Substitutions in a minibinder against a Microbacterium DUF5642 protein

The target was a DUF5642 domain-containing protein from Microbacterium.

Target sequence: MAASRISVWAGVAALSVALVGCTPASQPDPTPSASASTEPSPDATSDGPPMTEAPAEEIDLDALACTDLLDLAVAQAQFGADAQFIAELGPTEFAGIMAGPVAETALTEATQKIGCIWGIPQSDGAFTVVVAALPQASRDTLTTALGTSVFTGTLIGTAPAYTWERDDALGMFTTVYAFASPLWVTVNGAGTTSSQTEITGDVLSHLRTLYPSLGD

Starting minibinder sequence: MIKVQKYEDGNAFVEMEDHYELRDEDGRHVFDAFLTEDSIEALNGEGEWLEFPNYDEMKEVLFV

Co-folded model of the target and the binder:
Amino acid sequence: MAASRISVWAGVAALSVALVGCTPASQPDPTPSASASTEPSPDATSDGPPMTEAPAEEIDLDALACTDLLDLAVAQAQFGADAQFIAELGPTEFAGIMAGPVAETALTEATQKIGCIWGIPQSDGAFTVVVAALPQASRDTLTTALGTSVFTGTLIGTAPAYTWERDDALGMFTTVYAFASPLWVTVNGAGTTSSQTEITGDVLSHLRTLYPSLGD
Amino acid sequence: MIKVQKYEDGNAFVEMEDHYELRDEDGRHVFDAFLTEDSIEALNGEGEWLEFPNYDEMKEVLFV
Repeated sequence: MAASRISVWAGVAALSVALVGCTPASQPDPTPSASASTEPSPDATSDGPPMTEAPAEEIDLDALACTDLLDLAVAQAQFGADAQFIAELGPTEFAGIMAGPVAETALTEATQKIGCIWGIPQSDGAFTVVVAALPQASRDTLTTALGTSVFTGTLIGTAPAYTWERDDALGMFTTVYAFASPLWVTVNGAGTTSSQTEITGDVLSHLRTLYPSLGD
Repeated sequence: MIKVQKYEDGNAFVEMEDHYELRDEDGRHVFDAFLTEDSIEALNGEGEWLEFPNYDEMKEVLFV
């Protein structure tokens, strides 16, 4: 017991106690007109010519090699000095590679996908990169679910992204999902949020070079 | 005494002194939870506590 006990503390409170007065729930009034602040500007981007995302037919993920998606130097800087591309996933190897069932279902709805395993040969560590073209309804279902999930929302560059890191005594395991419409990028495996975010950013950079009309 | 409830996906709730921890197949801590006979309350990635009637419904919401 901590020894720390007491010996130290008449002021329990230290803790608790002192609770801090409560927060005063001074609730004040949050009359924050919170609501009010977000008025939607009447966006003038109604029809218009602009498509905010590349059409699915222009994208051809089957023409890519996994090494087109990620610089070796980035993989080595973020994962390990001996990191290499290991293998591309075959068509029957996509089941069970996402963090949960909503993402697994979204992956089955993808109109195109490519999956890539990177790691250090003969070691325990690896990470997988998946790029999938999603119908809009599939993306909407997935991102809505991500908003209430274990994932934390963020941005990678301008791309909406969602991260989930788990740690243990041996290191971190992190999943990142990022969206550059109509593409969905997954980076999943051993690594921290910072490392996997850097890898995801490099993948997004390659994709935007290949497909300049990608959205967000 | 630690009580464990294990599921087919390899995850398990492990009872701690005043709450539960969900752990994965490798023993990694996933999140803290409160369990009763009829519910699971777990913290999501945005810091909200959510309540579910059972593991399968929790899994469909939390693991995306």

All structures and binding effects described here were computed with a model rather than measured.

Round 1 tested G45Q + E46S, and the predicted effect on binding was strongly negative. In the starting binder, these loop residues formed hydrogen bonds, G45 through its backbone to target S149 and T152, and E46 to the backbone of target G153. The variant could not be placed reliably on the target, and neither substitution could be blamed alone. The starting sequence remained the working design.

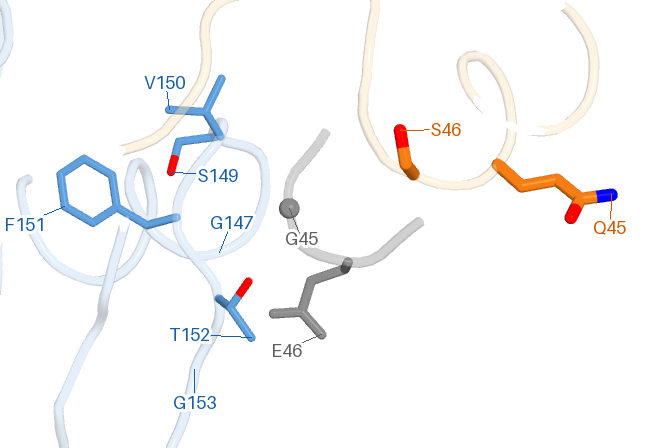
G45Q + E46S is shown near target S149, T152 and G153, with old side chains gray, new ones orange and target residues blue. Throughout, dashed lines are the polar contacts of just the one model drawn; the discussion ignores those that don't recur across predictions.

In round 2, V64L underperformed the working design in the prediction and was dropped. The binder's terminal valine had nestled against target V102, A145, L146 and S149, whereas leucine gave no dependable binding geometry. Both are hydrophobic, so the longer, differently branched leucine may simply have fitted the space less well.

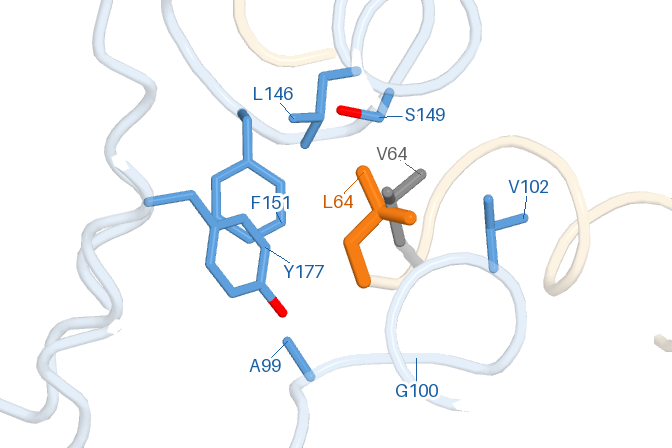
V64L is shown with target V102, L146 and S149.

For G45Y, in round 3, predicted affinity fell relative to the working design, and the substitution was discarded. The model could no longer settle on a complex. Glycine allows a close backbone approach and unusual backbone angles, either of which may have been needed for its hydrogen bonds to target S149 and T152.

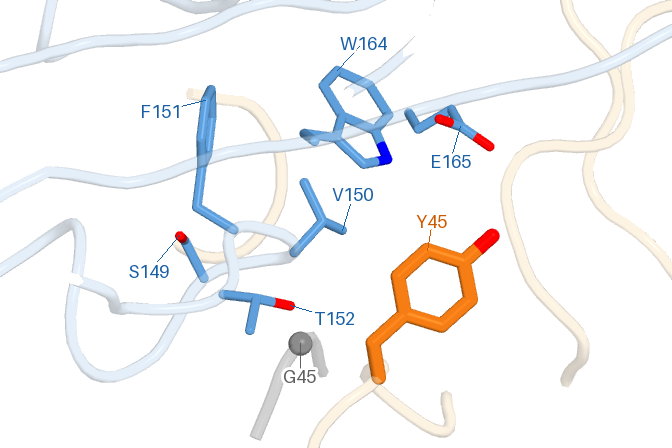
G45Y is shown with target S149, V150, T152 and W164.

The K59L variant of round 4 was predicted to bind about as well as the working design and was not kept. Neither lysine nor leucine at this binder helix position held a lasting contact with the target, so the added hydrophobic surface probably had no partner. Binder F63 lost its packing against target V150 at no evident cost.

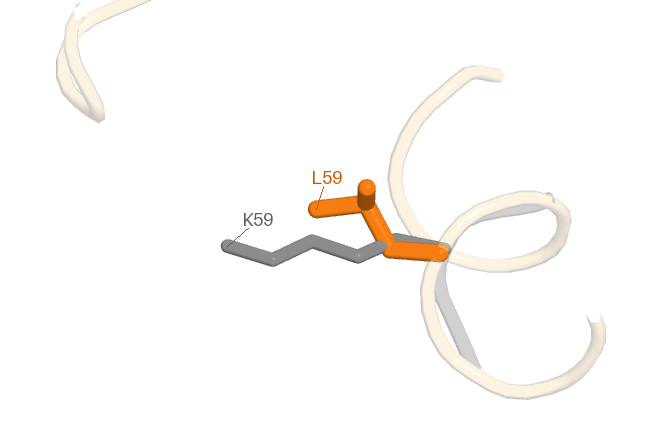
K59L is shown with no target residue near enough to draw.

Round 5 combined G45A + L62D, whose computed effect on binding was negative, and the working design stayed unchanged. L62, in the binder helix, had rested against target S149 and shared a backbone hydrogen bond with target V150. No trustworthy complex emerged for the variant. A charge may have been unwelcome there, or even alanine's methyl group may have disturbed the binder loop at position 45.

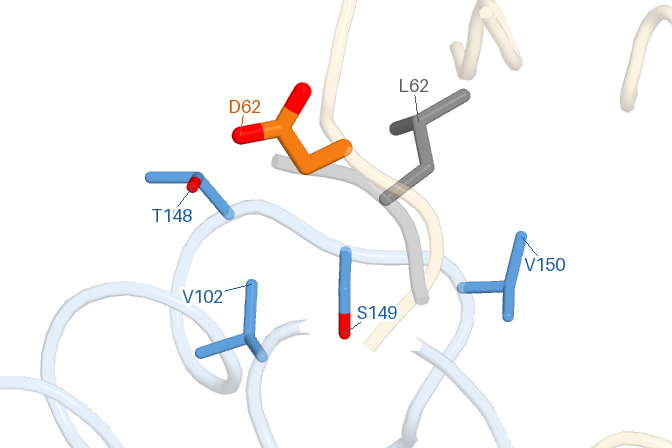
L62D is shown with target V102, T148, S149 and V150.

In round 6, E60P was predicted to outperform the working design and was carried forward. The glutamate, in the binder helix, had made no persistent target contact, but proline packed against target P101. The binder also shifted, bringing its R28 against target D167 and its L50 against target T148, while its V64 gained a backbone hydrogen bond with target V102. Proline often disrupts helices, but here its rigid, nonpolar ring may have both supplied a contact and helped seat the end of the chain.

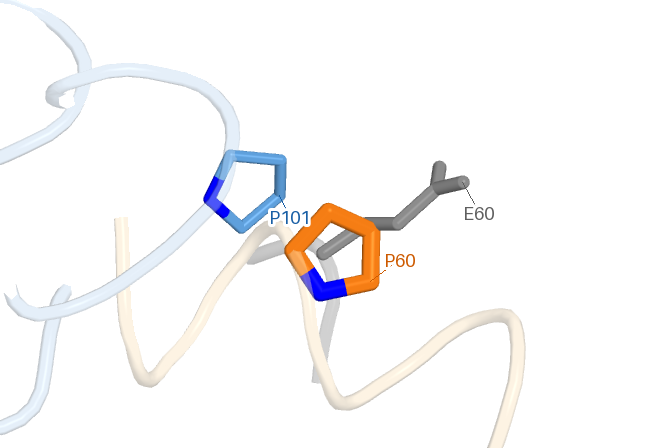
E60P is shown beside target P101.

For V30A + E57N, in round 7, modelled affinity fell sharply, and the pair was set aside. Binder V30 had reached from a strand to target W164, while binder E57, in the helix, had only grazed target W9. The variant had no reliable placement. Removing nonpolar bulk beside W164 was a plausible cause, though the two substitutions were not tested separately.

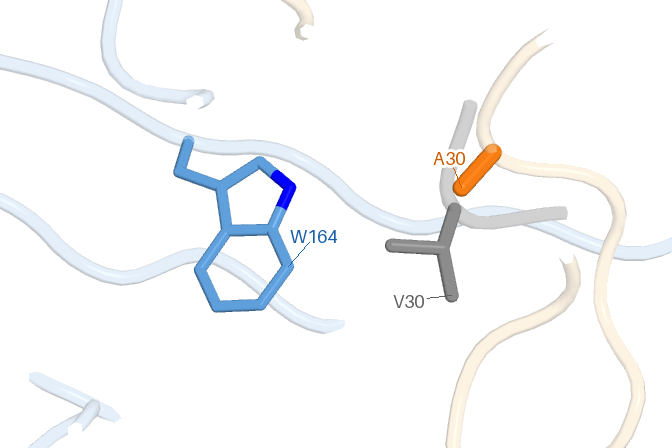
V30A is shown beside target W164.

The E46K + P53A variant of round 8 was expected to bind about as well as the working design and was not adopted. In a shifted complex, binder position 46 exchanged its hydrogen bond to the backbone of target G153 for one to that of G147, and the alanine in the binder loop lost proline's contact with target W9. Binder L62 gained packing against target V150, but binder G45 lost its bond to target T152 and binder L50 left target T148. Gains and losses may have cancelled.

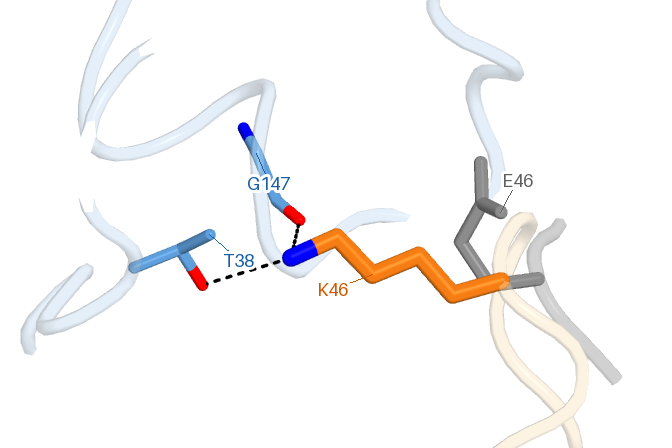
E46K is shown with target T38 and G147.

Round 9 introduced V30L, whose predicted effect on binding was strongly positive, and it joined the working design. Leucine kept valine's contact with target W164 and also reached R166 on the same target strand. Its extra length probably let it cover both the tryptophan ring and the nonpolar stem of the arginine.

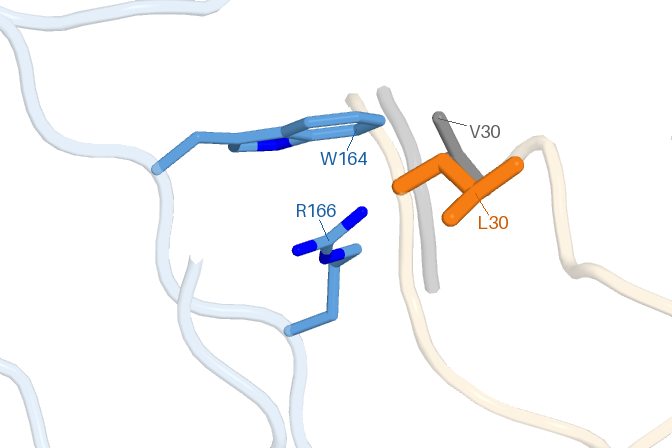
V30L is shown with target W164 and R166.

In round 10, F31L + E46K outperformed the working design in the model, and both substitutions were kept. Leucine on the binder strand lay against target V150, as phenylalanine had, suggesting that an aromatic ring was unnecessary there. Binder K46 again bonded to the backbone of target G147 in place of G153. The binder moved, losing the salt bridge from its E41 to target R5 and the contact of its L50 with target T148. These contacts did not readily explain the gain, and neither substitution could be credited alone.

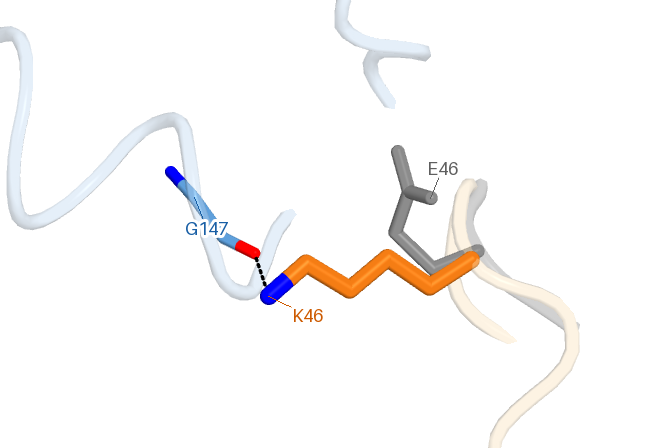
E46K is shown beside target G147.

For L30D, in round 11, predicted affinity fell steeply, so leucine stayed. In the working design, binder L30 packed against target W164 and R166 and made a backbone hydrogen bond to W164. Aspartate yielded no convincing complex. Although it could in principle pair with the arginine, a short, charged side chain was probably a poor replacement for nonpolar packing.

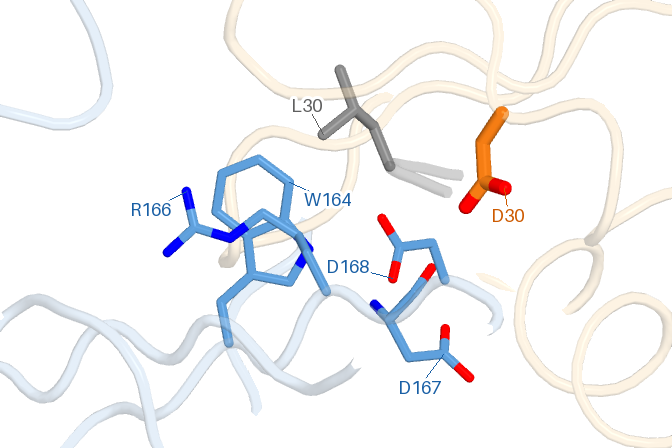
L30D is shown with target W164, R166, D167 and D168.

The K3I variant of round 12 was predicted to bind about as well as the working design and was not retained. The binder shifted, but neither residue at this loop position engaged the target consistently, which probably explained why exchanging a charge for a hydrophobic group mattered little.

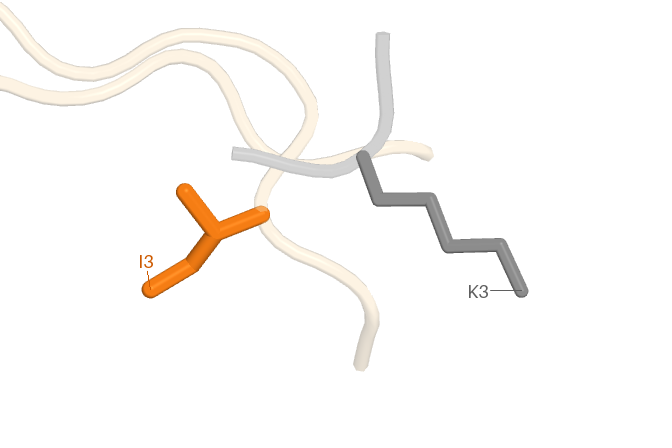
K3I is shown with no target residue within drawing range.

Round 13 tested G47E, whose computed effect on binding was strongly negative, and glycine was retained. This binder strand residue had no stable target contact, yet the variant could not be positioned with confidence. The contacts did not explain the loss. Glutamate may have strained the local fold next to binder G45 and K46.

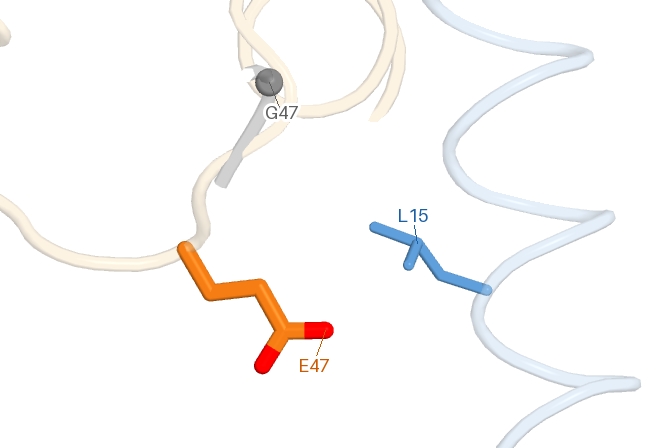
G47E is shown with target L15.

In round 14, T36Y matched the working design in predicted binding and was left out. The binder changed position, but the larger aromatic side chain on this strand found no lasting partner on the target, just as threonine had found none.

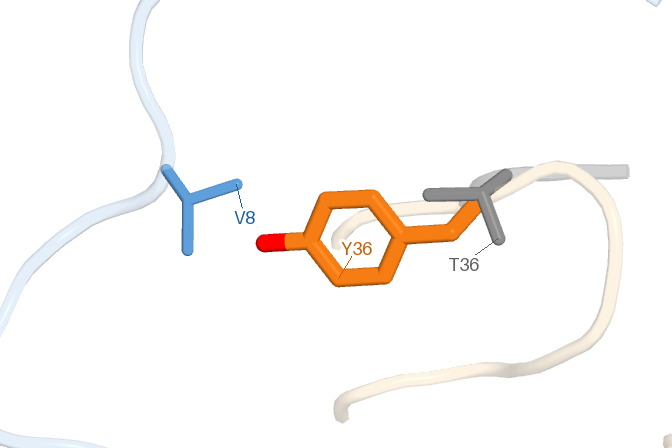
T36Y is shown with target V8.

For D18L + G45L, in round 15, expected affinity fell greatly, and neither substitution was kept. Of these binder loop residues, D18 had only brushed target I6, while G45 had made backbone hydrogen bonds to target S149 and T152. The variant's binding geometry was uncertain. The result agreed with every earlier replacement of G45, although D18L may also have contributed.

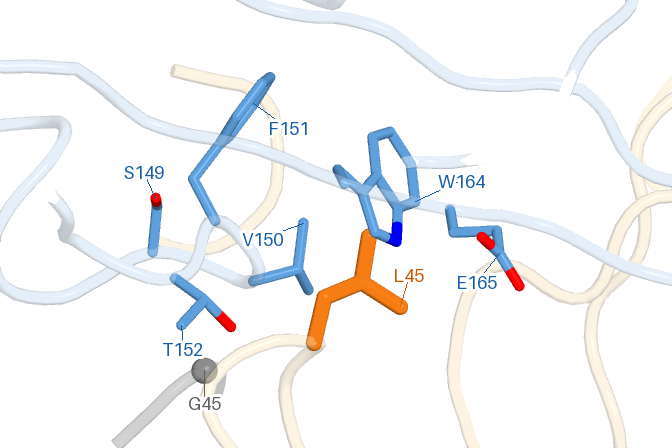
G45L is shown with target S149, V150, T152 and W164.

The F34Y variant of round 16 was modelled as binding about as well as the working design and was not taken forward. Phenylalanine on the binder strand had leaned against target W9, whereas tyrosine, with its added hydroxyl, only skimmed target R5 in a shifted complex. The W9 contact therefore seemed dispensable.

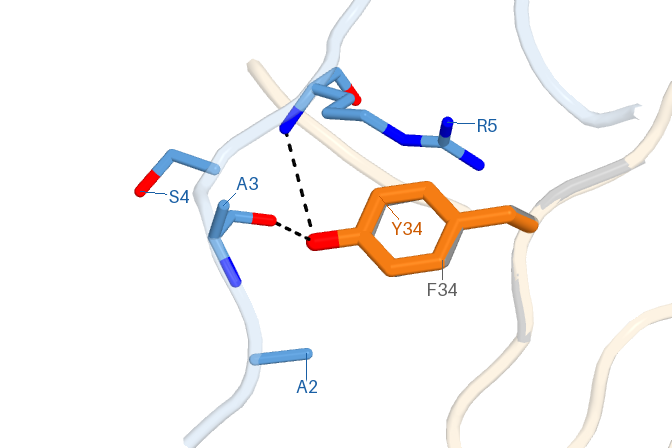
F34Y is shown with target A2, A3, S4 and R5.

Round 17 paired G27A + K46R, whose predicted effect on binding was strongly negative, leaving the working design as it was. In the binder's loops, G27 had lightly touched target D168, and K46 had bonded to the backbone of target G147. The variant produced no credible complex. Alanine may have restricted one loop, or arginine's broader tip may have fitted poorly at the other.

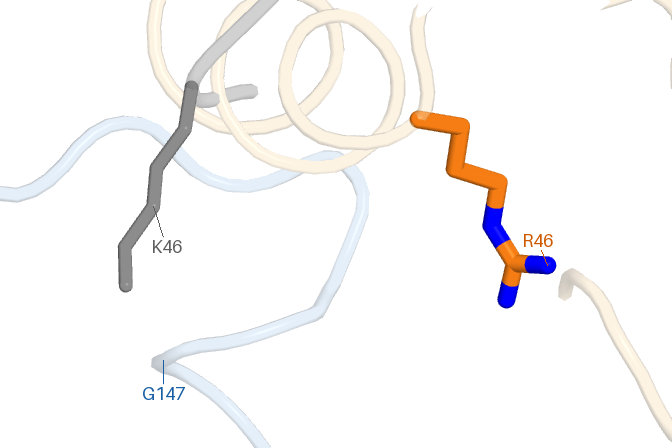
K46R is shown beside target G147.

In round 18, F34N + V61L was predicted to underperform the working design and was dropped. The polar asparagine lost the packing against target W9. In the binder helix, V61 had only grazed target A145, T148 and S149, whereas L61 formed a backbone hydrogen bond with target V150. As the binder moved, its K46, L62 and F63 gained packing against target G147, W164 and P101, respectively. However, binder N44 lost both its hydrogen bond and its packing with target T148, and binder L62 left target S149. The new contacts apparently did not make up for those lost.

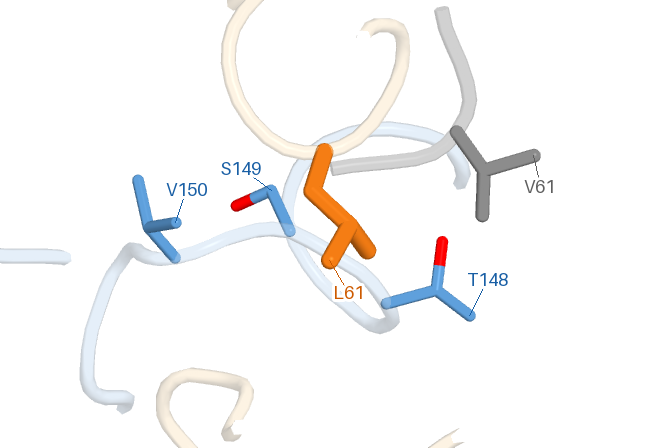
V61L is shown with target T148, S149 and V150.

The best design overall came from round 10. It carried V30L + F31L + E46K + E60P, had a confidently modelled interface, and was predicted to bind far better than the start.

Final sequence: MIKVQKYEDGNAFVEMEDHYELRDEDGRHLLDAFLTEDSIEALNGKGEWLEFPNYDEMKPVLFV

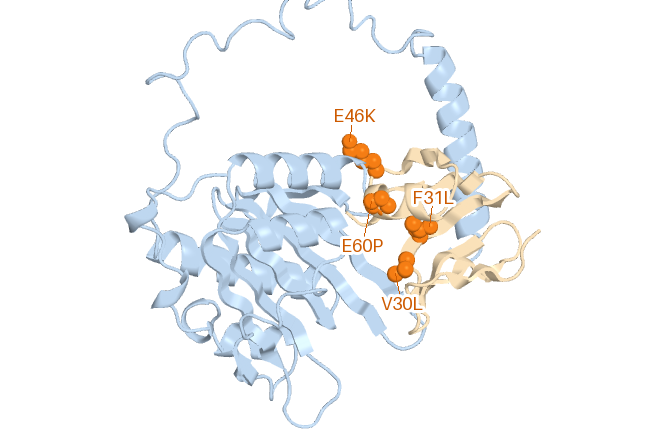
The final complex is shown with the target pale blue, the binder pale orange and the side chains that differ from the start as orange spheres.

Taken together, the predictions favored nonpolar packing around target V150, W164 and R166, combined with hydrogen bonds along target G147 to T152. Leucine was the best residue tried at binder position 30, with binder L31 and F63 covering target V150 and binder R28 lying against target R166 to D168 and F173. Binder N44, G45, K46 and L62 supplied the hydrogen bonds along that stretch, though L31 and K46 were favored only as a pair. Near the binder's end, valine was preferred to leucine at position 64, and proline helped at position 60, although its contact with target P101 was not among the main ones in the final complex. The predictions argued against replacing binder G45, placing glutamate at position 47 or putting a short, charged residue at position 30, and they showed no benefit from the more hydrophobic side chains tried at positions that did not engage the target.